# Fitting a nanobody to a small helical protein from Amborella

A mostly helical surface that mixes hydrophobic and aromatic side chains with hydroxyls and arginines poses an awkward problem: a binder must cover the greasy parts without stranding polar groups away from water. The surface here belongs to a bifunctional inhibitor/plant lipid transfer protein/seed storage helical domain-containing protein from Amborella trichopoda. All structures and outcomes below were computed, and none has been checked by experiment.

Target sequence: MKIPYFSVLLSFVLLVSSGLPSANGACDISTLTPCGSAFYNSQPPTPTCCSRLLDQQSCYCQYLKDPRYSGIINSPNGKSILRACKVPIPRC

Starting nanobody: QVQLQESGGGLVQPGGSLRLSCAASGSGIIRLTRGWYRQTPGNQRELVATILSGGSTNYADSLKGRFTISRENAENTVYLQMNSLKPEDTAIYYCKYEVLRAGSGPRDYWGQGTQVTVSS

The two are predicted to dock like this:
Amino acid sequence: MKIPYFSVLLSFVLLVSSGLPSANGACDISTLTPCGSAFYNSQPPTPTCCSRLLDQQSCYCQYLKDPRYSGIINSPNGKSILRACKVPIPRC
Amino acid sequence: QVQLQESGGGLVQPGGSLRLSCAASGSGIIRLTRGWYRQTPGNQRELVATILSGGSTNYADSLKGRFTISRENAENTVYLQMNSLKPEDTAIYYCKYEVLRAGSGPRDYWGQGTQVTVSS
Repeated sequence: MKIPYFSVLLSFVLLVSSGLPSANGACDISTLTPCGSAFYNSQPPTPTCCSRLLDQQSCYCQYLKDPRYSGIINSPNGKSILRACKVPIPRC
Repeated sequence: QVQLQESGGGLVQPGGSLRLSCAASGSGIIRLTRGWYRQTPGNQRELVATILSGGSTNYADSLKGRFTISRENAENTVYLQMNSLKPEDTAIYYCKYEVLRAGSGPRDYWGQGTQVTVSS
């Protein structure tokens, strides 16, 4: 009798589903918010900013086609940050 | 903390002009759509103009041709040029920024407002 309850307790491993990873390739410009000081205040990009820019580089042509977002990437500061982080300037 | 500061309001005669400005402060954010709204007592705020980060603009139909929205290259400041002002333009003018922060959808932030009075 106690062995079944003991086995059931061992089955209560927390399913901490690391929530299903967003599909890689989903474009989410809010991931670039660590770059705000570089975009708007001409500050050098932080390592976090550069990492996010690299992670999102497949999204840049999508961003450039959207009038809400295009001015962020295509601005003088946006281009400068891409160069500083060694992220290729997209050709679309 | 996102903070918006309007300036440039005041008293002007009919036919005159004013230029409003709105500066935003804050870090760790992305600024998207920006705009100007106005409000008279007892009424809801109404759209005047919006501008997207890519530069596309939209205006209330009745104001087209008299008002121009623009922005600085760094996108921290947005302007409203108001020409050929009429008494009907008397209102409190508010700037609004649509802002992205990490881990959330867009949120709207409003300035405190600046009074524009057009009277003879």

Numbering is sequential along each chain, with no antibody scheme. Each round was compared with the parent, meaning the best design up to then. The starting nanobody had no reliable placement on the target.

## Round 1: L32Q

Binder Leu32, in CDR1, had no assignable contacts when it was replaced by polar glutamine. Predicted affinity fell. The variant also lacked a dependable pose, so no contact explained the drop, and the parent stayed.

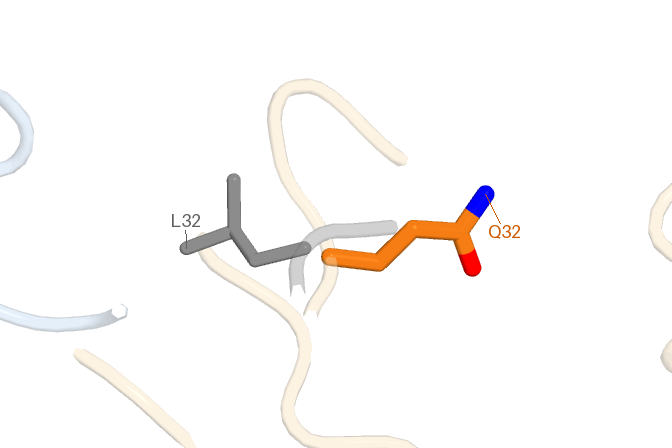
L32Q with the old binder laid onto the new pose, old side chain gray and new one orange; target residues, blue in these close-ups, are too distant to appear. Each close-up shows one of several predicted models, with close polar atoms joined by dashes; a bond that most other predictions lack is treated as absent in the text.

## Round 2: G54L

This substitution added a hydrophobic side chain at CDR2's Gly54, which had no known partner. Predicted affinity held about level. The binding mode remained uncertain, and the leucine was not kept.

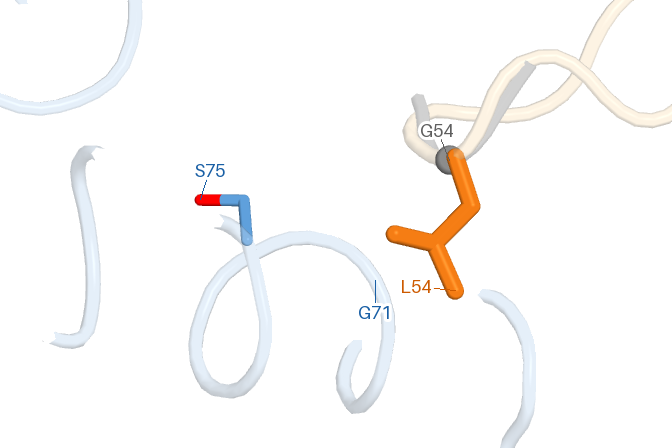
G54L near target Gly71 and Ser75, with the old binder laid onto the new pose.

## Round 3: G103K

In CDR3, Gly103, likewise without defined contacts, became a long, positively charged lysine. There was little change in predicted affinity. No convincing complex emerged, and the parent was retained.

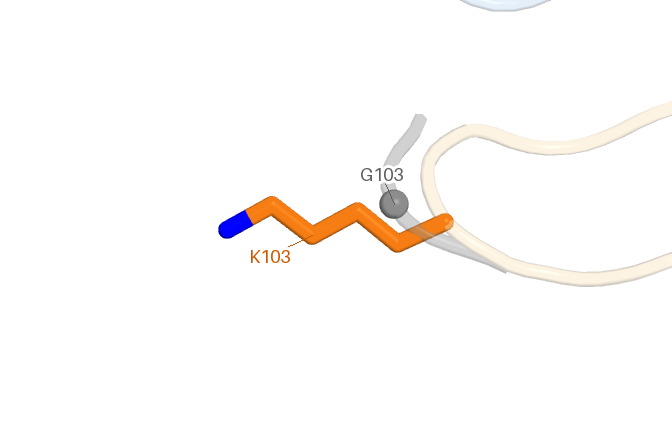
G103K, with no target residue close enough to draw.

## Round 4: L100E

Glutamate replaced CDR3's Leu100, whose partners could not be assigned in the starting design. Predicted affinity fell, and the substitution was discarded. With neither version reliably docked, the structures offered no reason.

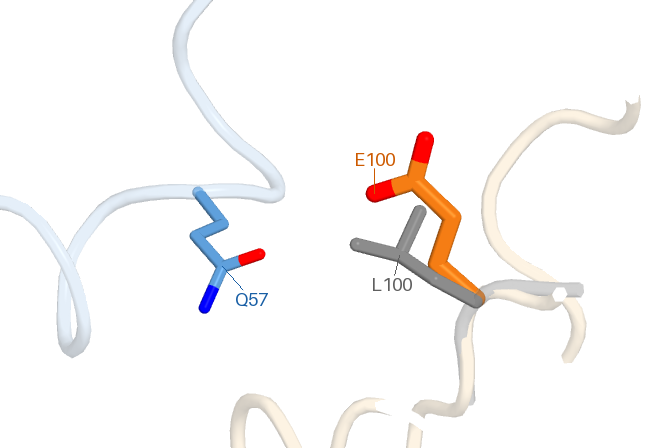
L100E and target Gln57, with the old binder laid onto the new pose.

## Round 5: S53G

Ser53 in CDR2, with no established contacts, lost its side chain. Predicted affinity was essentially unchanged, so the parent stayed. The new glycine grazed target Gly71, apparently too little contact to matter.

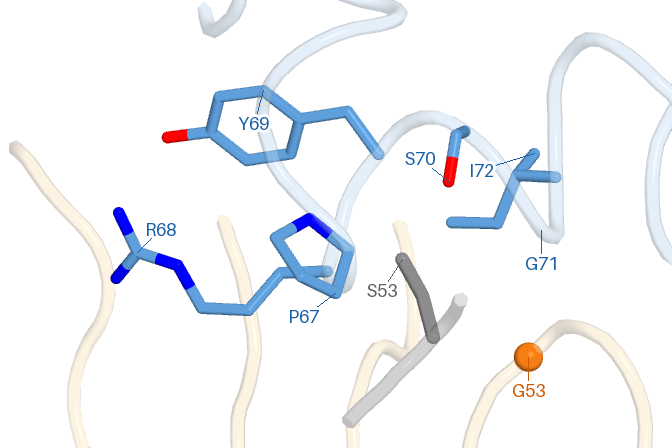
S53G beside target Pro67 through Ile72.

## Round 6: S53P

The same unplaced serine became proline. Predicted affinity rose sharply, and this variant became the parent.

The nanobody now had a defined pose, with Pro53 against target Arg68 and Ile72. Proline restricts the backbone and offers a nonpolar ring suited to isoleucine and the aliphatic stem of arginine. Since glycine had also removed the hydroxyl without benefit, the ring's packing or stiffness probably made the difference.

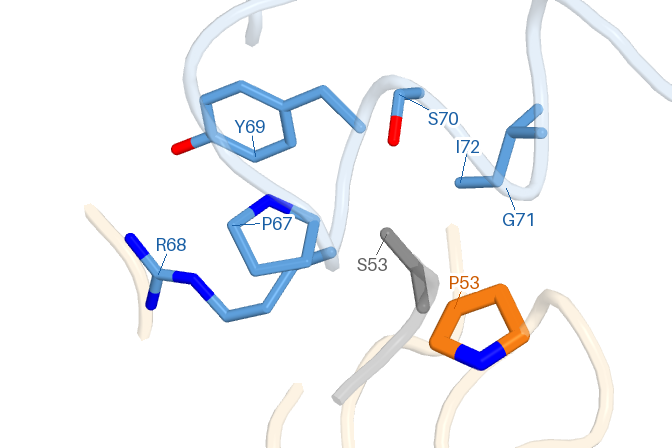
S53P beside target Pro67 through Ile72.

## Round 7: L52F + P53G + L100V

In the parent, binder Leu52 brushed target Pro67 and Arg68, Pro53 rested on Arg68 and Ile72, and Leu100 lay against Ile29. With all three replaced, predicted affinity fell steeply.

The pose became unreliable, and the set was rejected. Losing the proline was a plausible cause, though the bulkier phenylalanine and shorter valine could also have contributed.

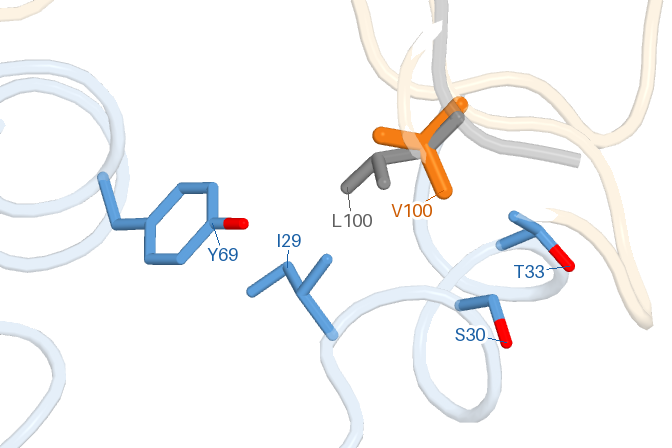
L100V, one of the three substitutions, with target Ile29, Ser30, Thr33 and Tyr69.

## Round 8: L32V + L52Q + L100V

Three binder leucines changed: Leu32, which sat on target Arg68 and Tyr69; Leu52, at the edge of Pro67 and Arg68; and Leu100, on Ile29. The result was a large fall in predicted affinity, and the parent stood.

Even with Pro53 present, no trustworthy pose survived. The valines may have lacked reach and the glutamine may have been too polar, but their effects could not be separated.

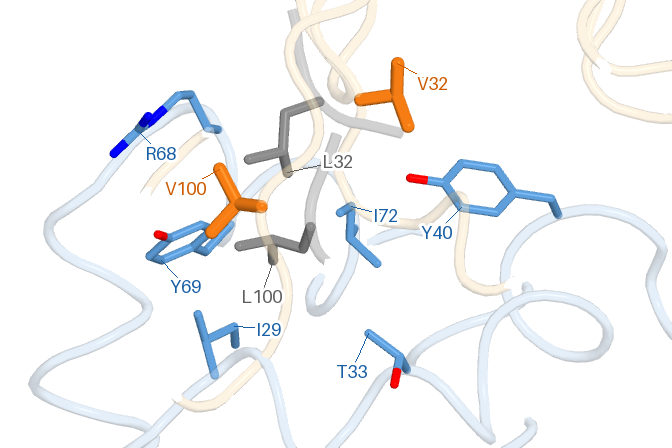
L32V and L100V near target Ile29, Arg68 and Tyr69, with the variant laid onto the earlier design's pose.

## Round 9: L100E

Glutamate was tried again at binder Leu100, now in contact with target Ile29. Predicted affinity dropped heavily, and the leucine stayed.

The variant could not be placed with confidence. A carboxylate beside isoleucine would give up water without gaining a polar partner, a likely cost that also fitted the direction of round 4.

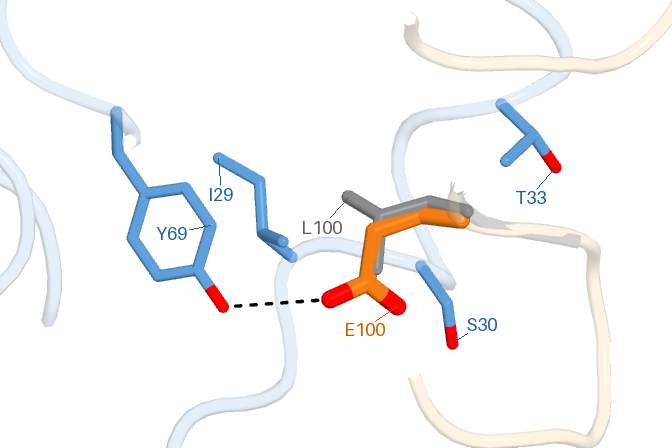
L100E with target Ile29, Ser30, Thr33 and Tyr69.

## Round 10: L32F

Phenylalanine took the place of binder Leu32, which lay across target Arg68 and Tyr69. A steep fall in predicted affinity followed, and the parent was kept.

The defined pose disappeared. Aromatic rings often pair well with arginine and tyrosine, but this one may not have fitted. Together with the earlier glutamine, it suggested that both shape and hydrophobicity mattered here.

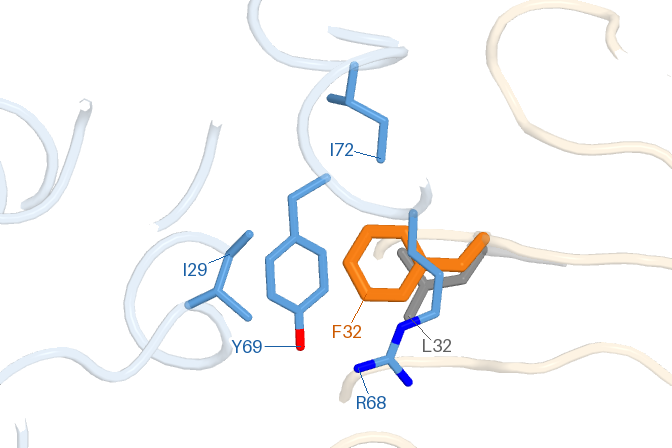
L32F with target Ile29, Arg68, Tyr69 and Ile72.

## Round 11: R31V + G54Y + A102L

Binder Arg31 made a backbone hydrogen bond to target Tyr40, Gly54 just reached Gly71, and Ala102 skimmed Ser30 and Thr33. Predicted affinity rose with the three substitutions, and all were carried forward.

Val31 kept the hydrogen bond, while Leu102 made light contact with target Ser30, Thr31, Thr33 and Arg52. Tyr54 spread across Tyr40, Gly71, Ile72 and Ser75, where glycine's lack of a side chain on the target leaves room for a flat ring. That made it the likeliest contributor, although it was not tested alone. Nearby, binder Ile30 shifted from target Leu32 to Gly36, Leu52 settled onto Pro67, and Pro53 eased off Arg68.

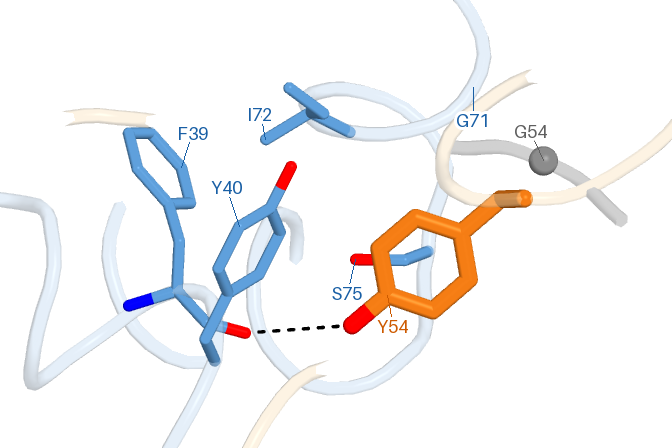
G54Y with target Phe39, Tyr40, Gly71, Ile72 and Ser75.

## Round 12: I30D + E98W + R101N

Binder Ile30 covered target Thr33, Gly36, Phe39 and Tyr40. Glu98 both leaned on Arg68 and formed a salt bridge with it, and Arg101 lightly met Ser30 and Thr33. Replacing all three sent predicted affinity far down, so none was kept.

No reliable pose remained. Aspartate brought charge to a largely nonpolar patch and tryptophan removed the salt bridge; either could have been costly, and the asparagine's share was unknown.

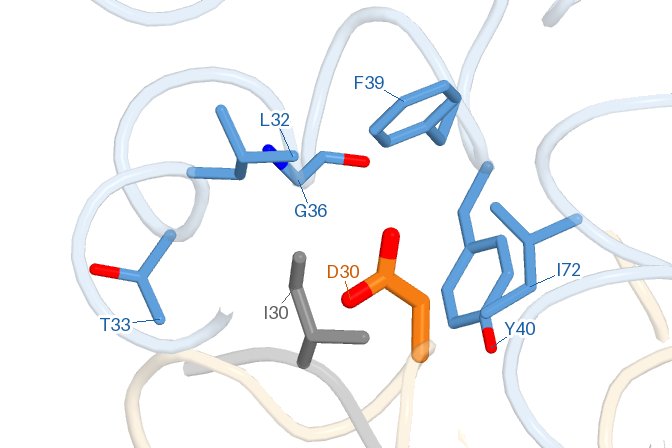
I30D near target Thr33, Gly36, Phe39 and Tyr40, with the variant laid onto the earlier design's pose.

## Round 13: T33E

The binder's Thr33, in CDR1, only grazed target Arg68 before becoming glutamate. Predicted affinity fell markedly, leaving the parent in place.

Glu33 formed no salt bridge, nor any persistent target contact. Binder Ile30 traded target Gly36 for Leu32, and Leu102 pressed onto Thr31, while Tyr54 lost its packing on Tyr40 and Glu98 its packing on Arg68. The longer, charged side chain probably disturbed how the loops sat.

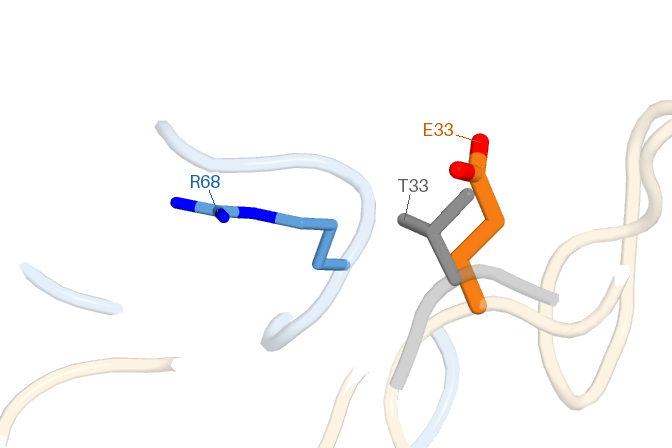
T33E with target Arg68.

## Round 14: G28D

Aspartate replaced CDR1's Gly28, which lay at the fringe of target Thr33. Predicted affinity barely moved, and the parent stayed.

Asp28 gained a backbone hydrogen bond to that threonine, and binder Leu102 closed onto target Thr31. Any benefit may have been offset by the added charge or lost flexibility.

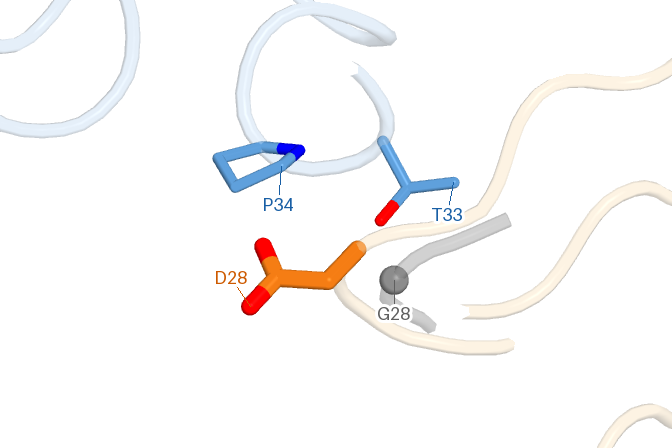
G28D with target Thr33 and Pro34.

## Round 15: R34M

Binder Arg34, in glancing contact with target Tyr40, became uncharged methionine. Predicted affinity rose, making this the new parent.

Met34 had no lasting contact with the target, but Pro53 regained its packing on target Arg68. The effect was probably indirect, perhaps through better loop seating or less positive charge near an arginine-bearing surface.

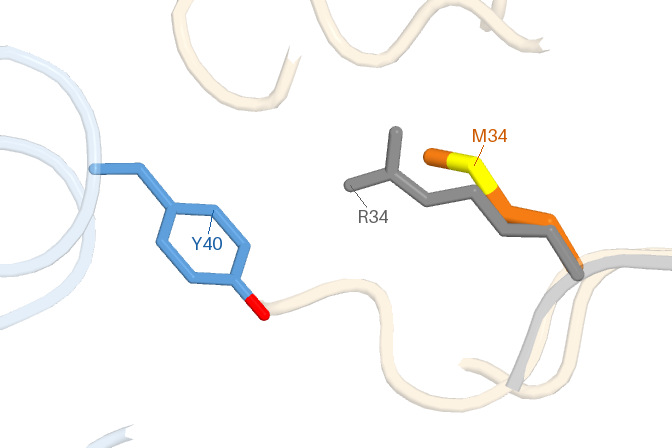
R34M with target Tyr40.

## Round 16: V31I + Y54G + L102A

Binder Val31 held its backbone hydrogen bond to target Tyr40, and Leu102 skimmed Ser30, Thr31, Thr33 and Arg52. Tyr54 covered Tyr40, Gly71, Ile72 and Ser75, and now also hydrogen-bonded to the backbone of Phe39. With these three changed, predicted affinity fell, and the parent was retained.

Ile31 preserved the hydrogen bond, but Gly54 merely brushed target Gly71, and Ala102 only Ser30 and Thr33. The missing tyrosine was the most plausible cause, though again it was not isolated.

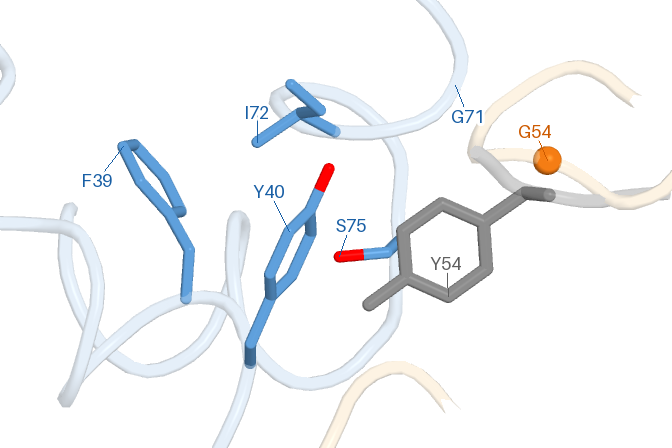
Y54G with target Phe39, Tyr40, Gly71, Ile72 and Ser75.

## Round 17: G28D

Binder Gly28, still just within reach of target Thr33, was changed to aspartate in the Met34 parent. Predicted affinity plunged, and the glycine stayed.

The pose was no longer dependable. Only position 34 distinguished this variant from that of round 14, and the contacts did not explain the contrast. A substitution tolerated in one background evidently need not be tolerated in another.

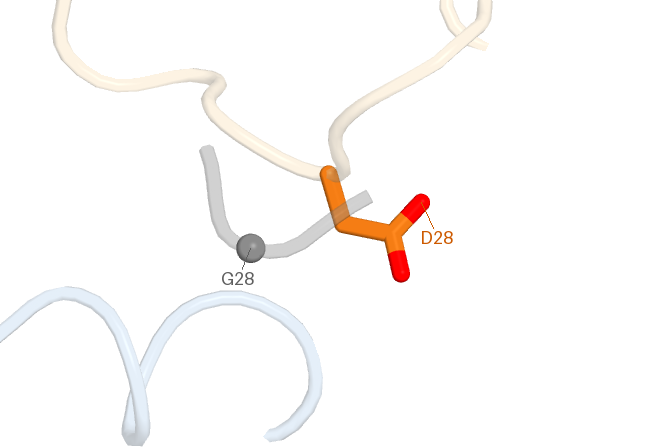
G28D with the variant laid onto the earlier design's pose and no target residue close enough to draw.

## Round 18: I30F + Y54K + L102F

Binder Ile30 rested on target Thr33, Gly36 and Tyr40, Tyr54 retained its broad packing and its bond to Phe39, and Leu102 lay loosely by Ser30, Thr31, Thr33 and Arg52. The three substitutions brought a large fall in predicted affinity and were rejected.

The model gave no credible placement. Lysine could not reproduce tyrosine's flat surface, and the phenylalanines may have crowded the target, but no single cause could be assigned.

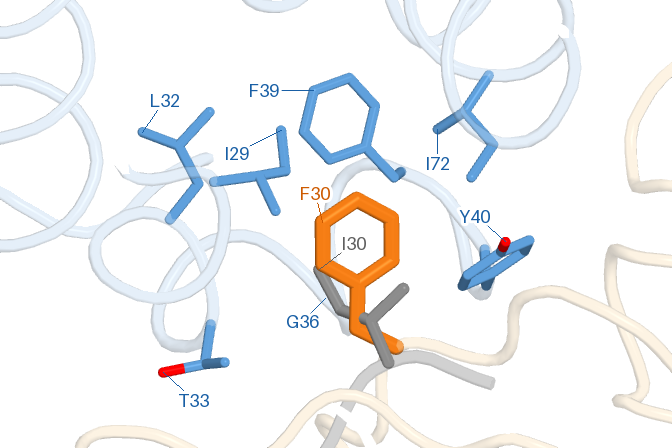
I30F with target Thr33, Gly36, Phe39, Tyr40 and neighboring residues.

## What this target wants from a binder

The best design came from round 15 and carried R31V + R34M + S53P + G54Y + A102L. It had a confidently modelled interface and far higher predicted affinity than the start.

Final nanobody: QVQLQESGGGLVQPGGSLRLSCAASGSGIIVLTMGWYRQTPGNQRELVATILPYGSTNYADSLKGRFTISRENAENTVYLQMNSLKPEDTAIYYCKYEVLRLGSGPRDYWGQGTQVTVSS

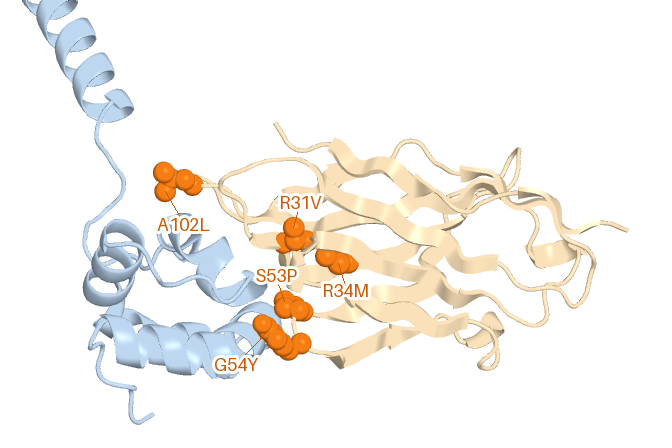
The final complex, with the target pale blue, the binder pale orange and side chains that differ from the start as orange spheres.

The predictions favored close-fitting nonpolar side chains across the target's helices. Single substitutions gave the clearest support to binder Pro53 on target Arg68 and Ile72, Leu32 on Arg68 and Tyr69, and Leu100 on Ile29 and Thr33. Methionine was preferred to arginine at binder position 34, despite making no steady contact.

Combined substitutions and modelled contacts also pointed to aliphatic Ile30 over target Thr33, Gly36 and Tyr40, Leu52 on Pro67, and aromatic Tyr54 spanning Tyr40, Gly71, Ile72 and Ser75 while bonding to Phe39's backbone. Acidic Glu98 paired with target Arg68. Binder Val31 and Gly103 made backbone hydrogen bonds to target Tyr40 and Ser30, respectively, and framework Asn73 lay against Tyr40.

The predictions disfavored glutamate at binder positions 33 and 100, glutamine or phenylalanine at 32, and aspartate at 28 once Met34 was present. They favored keeping the fitted hydrophobic contacts and the existing salt bridge, without adding acidic groups around them.